# Nanobody variants against a bacterial DUF4738 domain-containing protein

The target was a bacterial DUF4738 domain-containing protein.

Target sequence: MKISTCLCLLGFLACLSCKSDAKSGEAERTDLHVVAKPDMQDKSSERMPISDVTTRFRFRGKPCEAQVFRTPDETLPRVKDEEGNEYVDNRITLRITSEGKTLVDRSFTKDNFASVVEPRFLQHSIFEGLVYDTVTSQGVVFAASVSYPQSDLYVPIRLTLTSGGHIAMETEDLLDTYTDGGE

Starting nanobody, numbered sequentially along the chain: DVQLVESGGGLVQPGGSLRLSCAASGFTISTDSVGWFRQAPGKEREFIGAIHRAFPKPFYAVSEWGRFTISRDNSKNTLYLQMNSLRPEDTAVYYCAARVIIDEELGETKDYWGQGTLVTVSS

Backbone model:
Amino acid sequence: MKISTCLCLLGFLACLSCKSDAKSGEAERTDLHVVAKPDMQDKSSERMPISDVTTRFRFRGKPCEAQVFRTPDETLPRVKDEEGNEYVDNRITLRITSEGKTLVDRSFTKDNFASVVEPRFLQHSIFEGLVYDTVTSQGVVFAASVSYPQSDLYVPIRLTLTSGGHIAMETEDLLDTYTDGGE
Amino acid sequence: DVQLVESGGGLVQPGGSLRLSCAASGFTISTDSVGWFRQAPGKEREFIGAIHRAFPKPFYAVSEWGRFTISRDNSKNTLYLQMNSLRPEDTAVYYCAARVIIDEELGETKDYWGQGTLVTVSS
């Protein structure tokens, strides 16, 4: 009985009875997010369009649906290019459902990829995209991209969501770049 | 049968440009990952850039950013590499490669390589 109640965001709304982590993060965000409406304080920054994409696929014989929602997030650190242009970074949420049941409901920012992207590259990038790729016996695969804004310089990241809820990440290698012998 | 055939290599002077083509058959280039590699004499094969099947734009090894451009023409099932401001150290055999989905239910892939086309940058 308590399950839905506990997680009902009441903790989130009610100051996160849970705990400081969310609350202190929210408090920091609240305080530092005295930043007014984006249209007033930051019209000089470039933003990607909002994107809301649904992809249907089958996984382990069951129909599934992935909803990927990308939006500029004004609370994230701005990214500045070498010419001084500023860009708003994105938050991307991923929701996977099957037969009316929610299997995945996750929010990502570029910092979720810090373990697989060089720090300096990540600092100068925005989280550009998250796209359904394929399924494998191990799980459902998505491709993520962190990119220098408005450029072809980006890092593709392979995300594998396993049935156990684990998310594995790795830089997407297209092909084997090393071969034996003199090839 | 999947096949990749590169063309457009040759001798070019430093500072020049060259466009390589890779004609694909046996699969649809727009639905699989395709890319370019090169191997200079005495060196290991190195990645230049690719188009990932999930994204419409190419990505590049950082060292090649700005001089080389990858594109594709889906109506001709062909991948291109435009190389500008060429230098003698760009001399290599250039390979087209693809990672083709061979079993959609299991997500299994197989890698295919072309035979390569030689680019020589020399005065």

All structures and outcomes below came from computational prediction, not from measurement.

## Phe59Leu + Glu105Lys

Phe59Leu + Glu105Lys was predicted to weaken binding greatly relative to the starting design, which remained the reference. In the binder's CDR2 loop, Phe59 had rested against target Tyr154 and Pro156, while Glu105 in CDR3 only grazed target Val135. The variant could not be placed reliably, so no new contacts explained the loss.

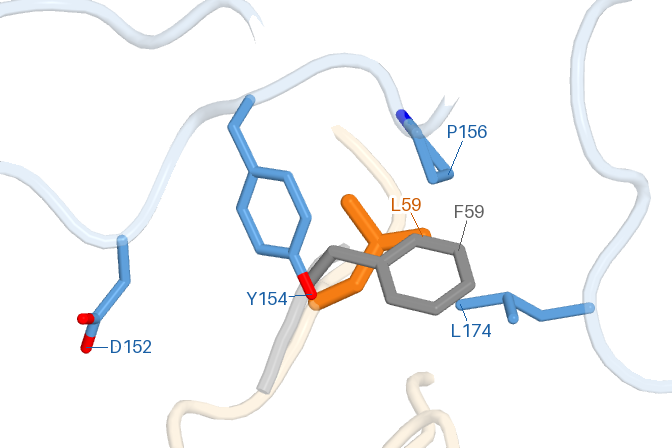
Phe59Leu, with the old side chain gray, the new one orange, and target Asp152, Tyr154, Pro156 and Leu174 blue. Throughout, dashed lines are the polar contacts of just the one model drawn; some don't hold up in repeat predictions, and the text doesn't count them.

## Phe59Lys + Asp111Leu

Phe59Lys + Asp111Leu was expected to strengthen the complex and became the reference. Lys59 kept the contacts with target Tyr154 and Pro156, reached Leu174 and hydrogen-bonded to the Tyr154 backbone, as suits a hydrocarbon stem with a polar tip. In CDR3, Leu111 traded contact with target Leu175 for a main-chain hydrogen bond to Asp180. Both swaps reduced negative charge near an acidic surface, which may have helped, although the binder also shifted.

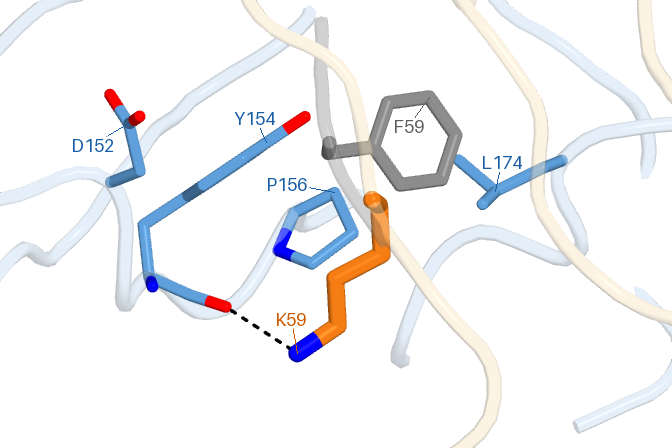
Phe59Lys beside target Asp152, Tyr154, Pro156 and Leu174.

## His52Gly + Lys57Gln + Leu106Val

With His52Gly + Lys57Gln + Leu106Val in place, predicted binding fell. In CDR2, Gly52 lost most of histidine's contact with target Glu172 and Leu174. Gln57 still held target Tyr154 but gave up a salt bridge to Glu128 and hydrogen bonds to Ser147 and the Ser151 backbone. Either loss could have mattered, whereas binder position 106 stayed peripheral.

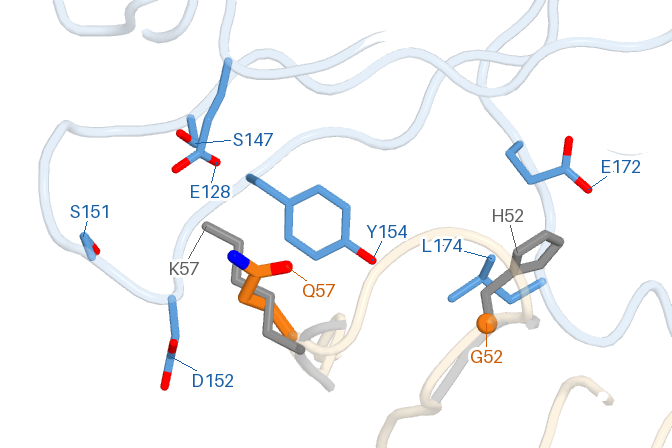
Lys57Gln and His52Gly near target Glu128, Ser147, Tyr154, Glu172 and Leu174.

## His52Asn + Phe55Leu

The modelled effect of His52Asn + Phe55Leu was a much weaker interaction. Binder Phe55 had covered target strand residues Ala143 to Ser145, Tyr154 and Pro156, and His52 had met target Glu172 and Leu174. Removing both CDR2 rings may have cost too much packing, but no dependable complex emerged to show it.

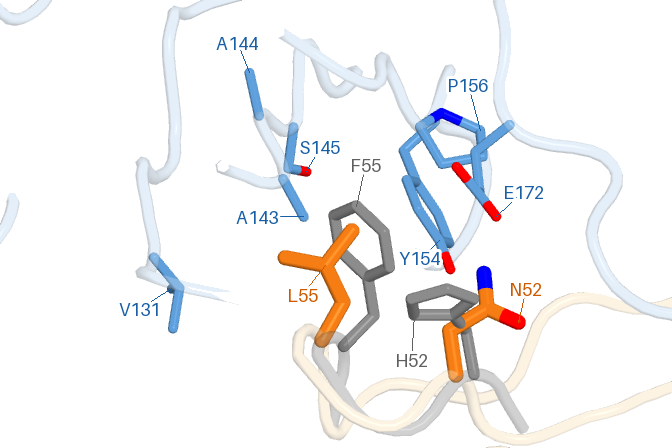
Phe55Leu and His52Asn near target Ala143 to Ser145, Tyr154, Pro156 and Glu172.

## Lys59Ile + Leu106Val

With Lys59Ile + Leu106Val, computed binding went down sharply. Isoleucine's side chain could not reproduce lysine's hydrogen bond to target Tyr154, while binder Leu106 had only brushed target Val135 to Ser137. The variant's placement was uncertain, leaving the cause unresolved.

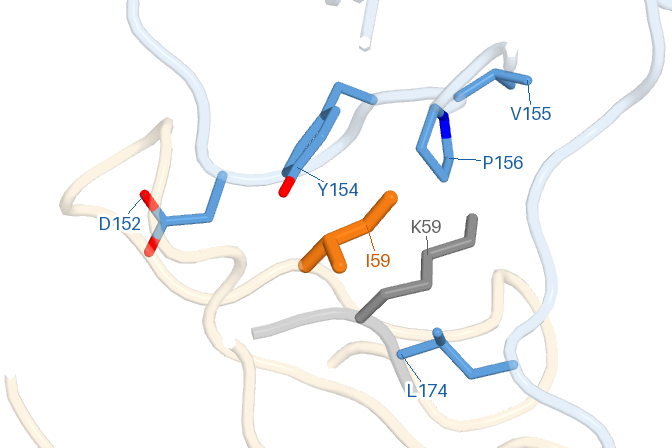
Lys59Ile beside target Tyr154, Val155, Pro156 and Leu174.

## Ser33Tyr + Leu106Ile

Relative to the reference, Ser33Tyr + Leu106Ile greatly weakened the predicted association. Ser33 in CDR1 had lightly touched target Leu174 and Leu175, and binder Leu106 was similarly marginal. A bulky tyrosine may have crowded that target loop, though there was no reliable pose to inspect.

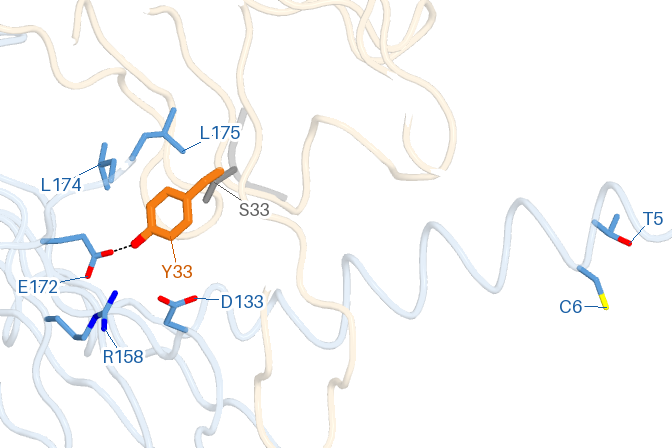
Ser33Tyr near target Glu172, Leu174 and Leu175.

## Phe55Leu + Pro56Gly + Glu104Pro

Phe55Leu + Pro56Gly + Glu104Pro was predicted to strengthen binding greatly and became the reference. Leu55 stayed on the target's largely nonpolar strand patch, gaining Val131 and releasing Tyr154, and framework Phe47 gained contact with target Leu175. Gly56 made no consistent contact and Pro104 only skimmed target Thr134 and Val135, so any contribution probably came through loop shape. Phe55Leu had fared badly alongside His52Asn, suggesting that the accompanying swaps mattered.

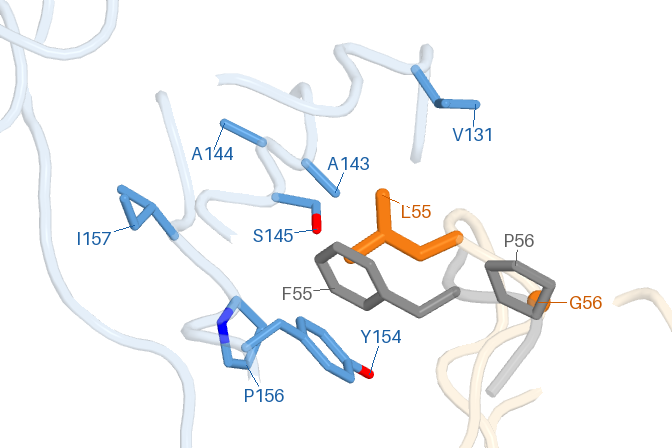
Phe55Leu and Pro56Gly near target Val131, Ala143 to Ser145, Tyr154 and Pro156.

## Glu105Ser + Leu111Asp

Glu105Ser + Leu111Asp was expected to weaken the complex. Ser105 gained a main-chain hydrogen bond with target Ser137, but Asp111 lost the contact leucine now made with target Thr177. Binder Arg99 also lost its bond to the target Asp176 backbone. Returning a carboxylate to the vicinity of this acidic loop was plausibly unfavorable.

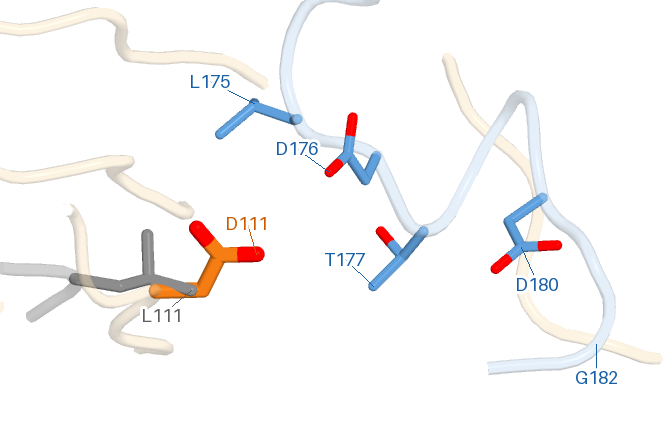
Leu111Asp near target Leu175, Asp176, Thr177 and Asp180.

## Ala50Ile + Arg99Thr + Leu111Asn

With Ala50Ile + Arg99Thr + Leu111Asn in place, predicted binding fell steeply. Thr99 lost arginine's salt bridge to target Asp180 and its bond to the Asp176 backbone. Ile50 and framework Phe37 both lost target Leu175. Asn111 bonded to the target Thr177 backbone, but this apparently did not offset a looser hold on the loop.

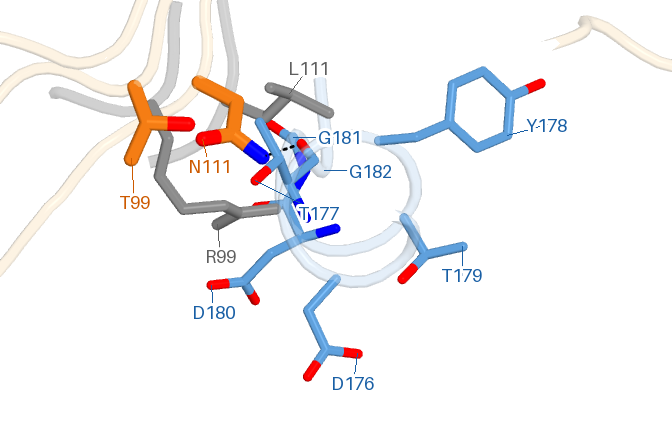
Leu111Asn and Arg99Thr beside target Asp176 to Gly182.

## Ser33Lys + Lys59Arg + Ala98Ser

The modelled effect of Ser33Lys + Lys59Arg + Ala98Ser was a far weaker interaction. Arg59 retained lysine's packing partners but lost the hydrogen bond to target Tyr154, and the binder moved. Lys33 made only glancing contacts, with no salt bridge to target Glu172, and Ser98 made none consistently. These changes did not clearly explain so large a drop.

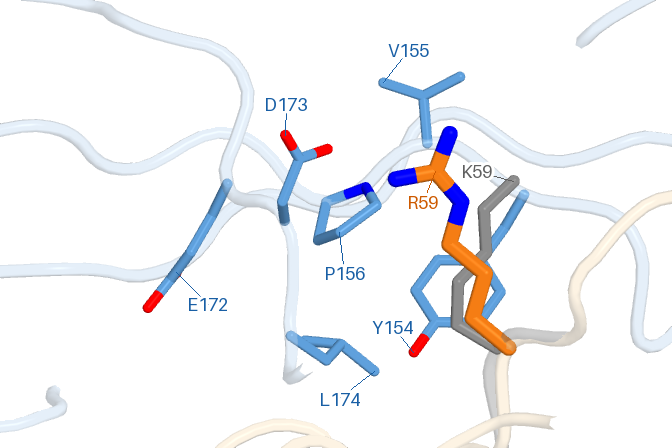
Lys59Arg beside target Tyr154, Pro156, Glu172 and Leu174.

## Lys57Pro + Lys59Phe + Glu105Ser

With Lys57Pro + Lys59Phe + Glu105Ser, computed binding went down sharply. Pro57 lost the polar links to target Glu128, Ser147 and Ser151, Phe59 lost the bond to target Tyr154, and Ser105 remained marginal. The binder repositioned, its Phe47 and Ala50 leaving target Leu175. Removing both positive charges probably suited this acidic site poorly.

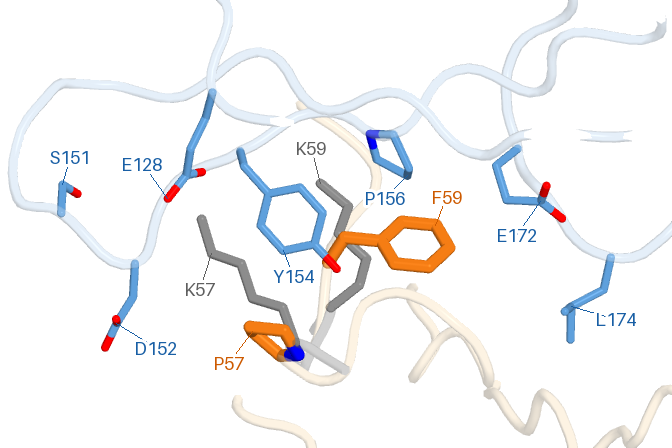
Lys57Pro and Lys59Phe near target Glu128, Ser151, Tyr154 and Pro156.

## Lys57Tyr + Arg99Lys

Relative to the reference, Lys57Tyr + Arg99Lys weakened the predicted association. Tyr57 hydrogen-bonded to target Ser145 in place of the links to Glu128, Ser147 and Ser151. Lys99 kept the bond to the target Asp176 backbone but, despite its charge, did not pair with Asp180. The lost salt bridges offered a likely explanation.

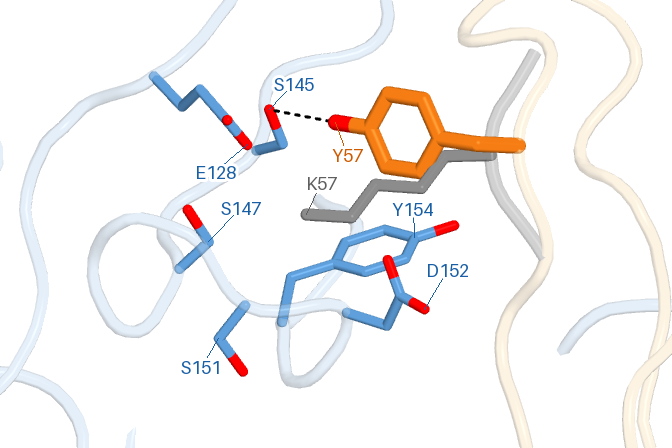
Lys57Tyr near target Glu128, Ser145, Ser147 and Tyr154.

## Asp32Asn + Ser33Asp

Asp32Asn + Ser33Asp was predicted to strengthen binding and became the reference. In CDR1, Asn32 made no lasting target contact, and Asp33 only grazed target Leu174 and Leu175. The benefit may have been indirect: binder Arg53 gained a salt bridge to target Glu172, and binder His52 exchanged packing against Glu172 for target Pro156.

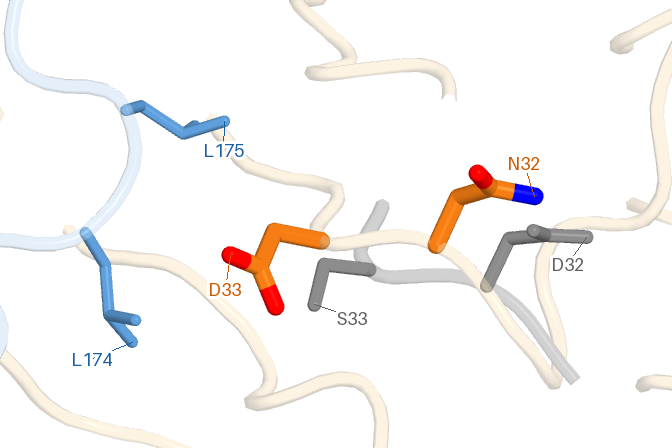
Ser33Asp and Asp32Asn with target Leu174 and Leu175.

## Lys59Leu + Arg99Met

Lys59Leu + Arg99Met was expected to leave the complex about as stable, and the reference was retained. The swaps removed polar links to target Tyr154, Asp176 and Asp180, but Leu59 settled against target Leu174 and Met99 against target Leu175. Binder Leu106 and Gly107 also formed main-chain bonds with target Ser137 and Val135, respectively. These gains apparently balanced the losses.

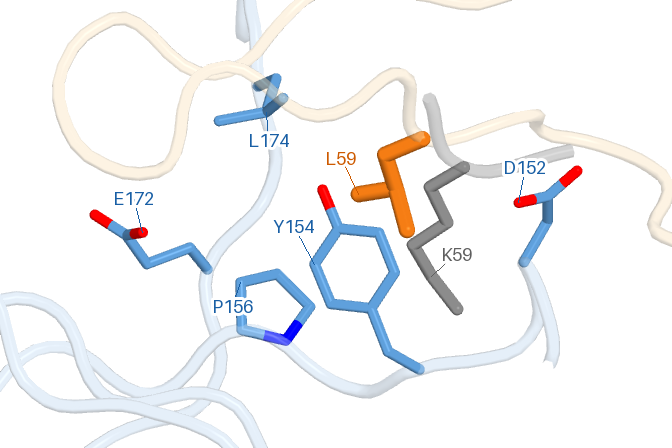
Lys59Leu beside target Tyr154, Pro156 and Leu174.

## Gly35Gln + Pro58Leu

With Gly35Gln + Pro58Leu in place, predicted binding fell steeply. Leu58 lost proline's contact with target Asp152. Binder Gly35 had lain near target Leu175, whereas Gln35 brushed target Tyr178. The larger side chain may have displaced that loop, since binder Ala50 lost target Leu174 and Leu175, but removing proline could also have loosened CDR2.

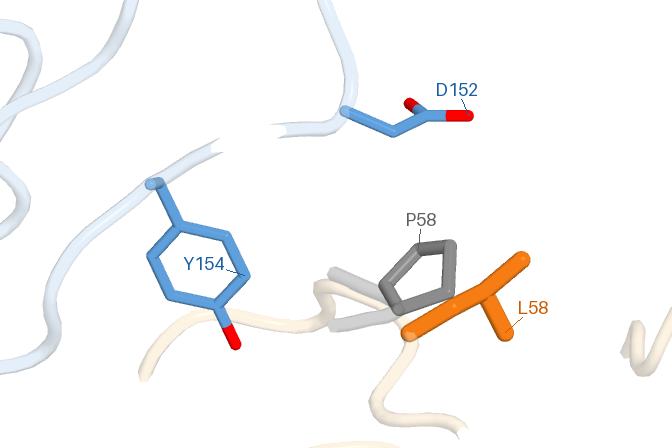
Pro58Leu beside target Asp152 and Tyr154.

## The final design and what the predictions favored

The best design carried Asp32Asn + Ser33Asp + Phe55Leu + Pro56Gly + Phe59Lys + Glu104Pro + Asp111Leu. It had a confidently modelled interface and was predicted to bind far better than the start.

Final sequence: DVQLVESGGGLVQPGGSLRLSCAASGFTISTNDVGWFRQAPGKEREFIGAIHRALGKPKYAVSEWGRFTISRDNSKNTLYLQMNSLRPEDTAVYYCAARVIIDPELGETKLYWGQGTLVTVSS

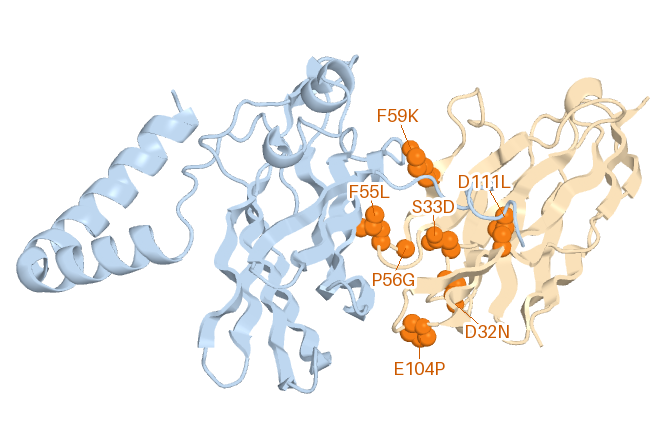
The final complex, with the target pale blue, the binder pale orange and side chains that differ from the start as orange spheres.

Because swaps were always combined, preferences at single positions remained inferences. Against the target's strands, the predictions favored a CDR2 with leucine at 55 over target Val131, Ala143 to Ser145 and Pro156, accompanied by binder Gly56 and Pro104. They also favored keeping His52 beside target Glu172 and Leu174, and Lys57 paired with target Glu128: every variant replacing either fared worse. Binder Arg53 bridged to target Asp133 and Glu172. Position 59 suited lysine lying along target Tyr154 and Pro156, although leucine was tolerated alongside Met99.

Around target Leu174, Leu175 and Thr177, the predictions favored a nonpolar binder surface of Phe37, Phe47, Ala50, Leu111 and Trp113, with a long side chain at 99 either pairing with target Asp180 or, as methionine, covering Leu175. They disfavored combinations that enlarged binder Gly35 or Ala50, put tyrosine or lysine at 33, removed Pro58, or returned aspartate to 111.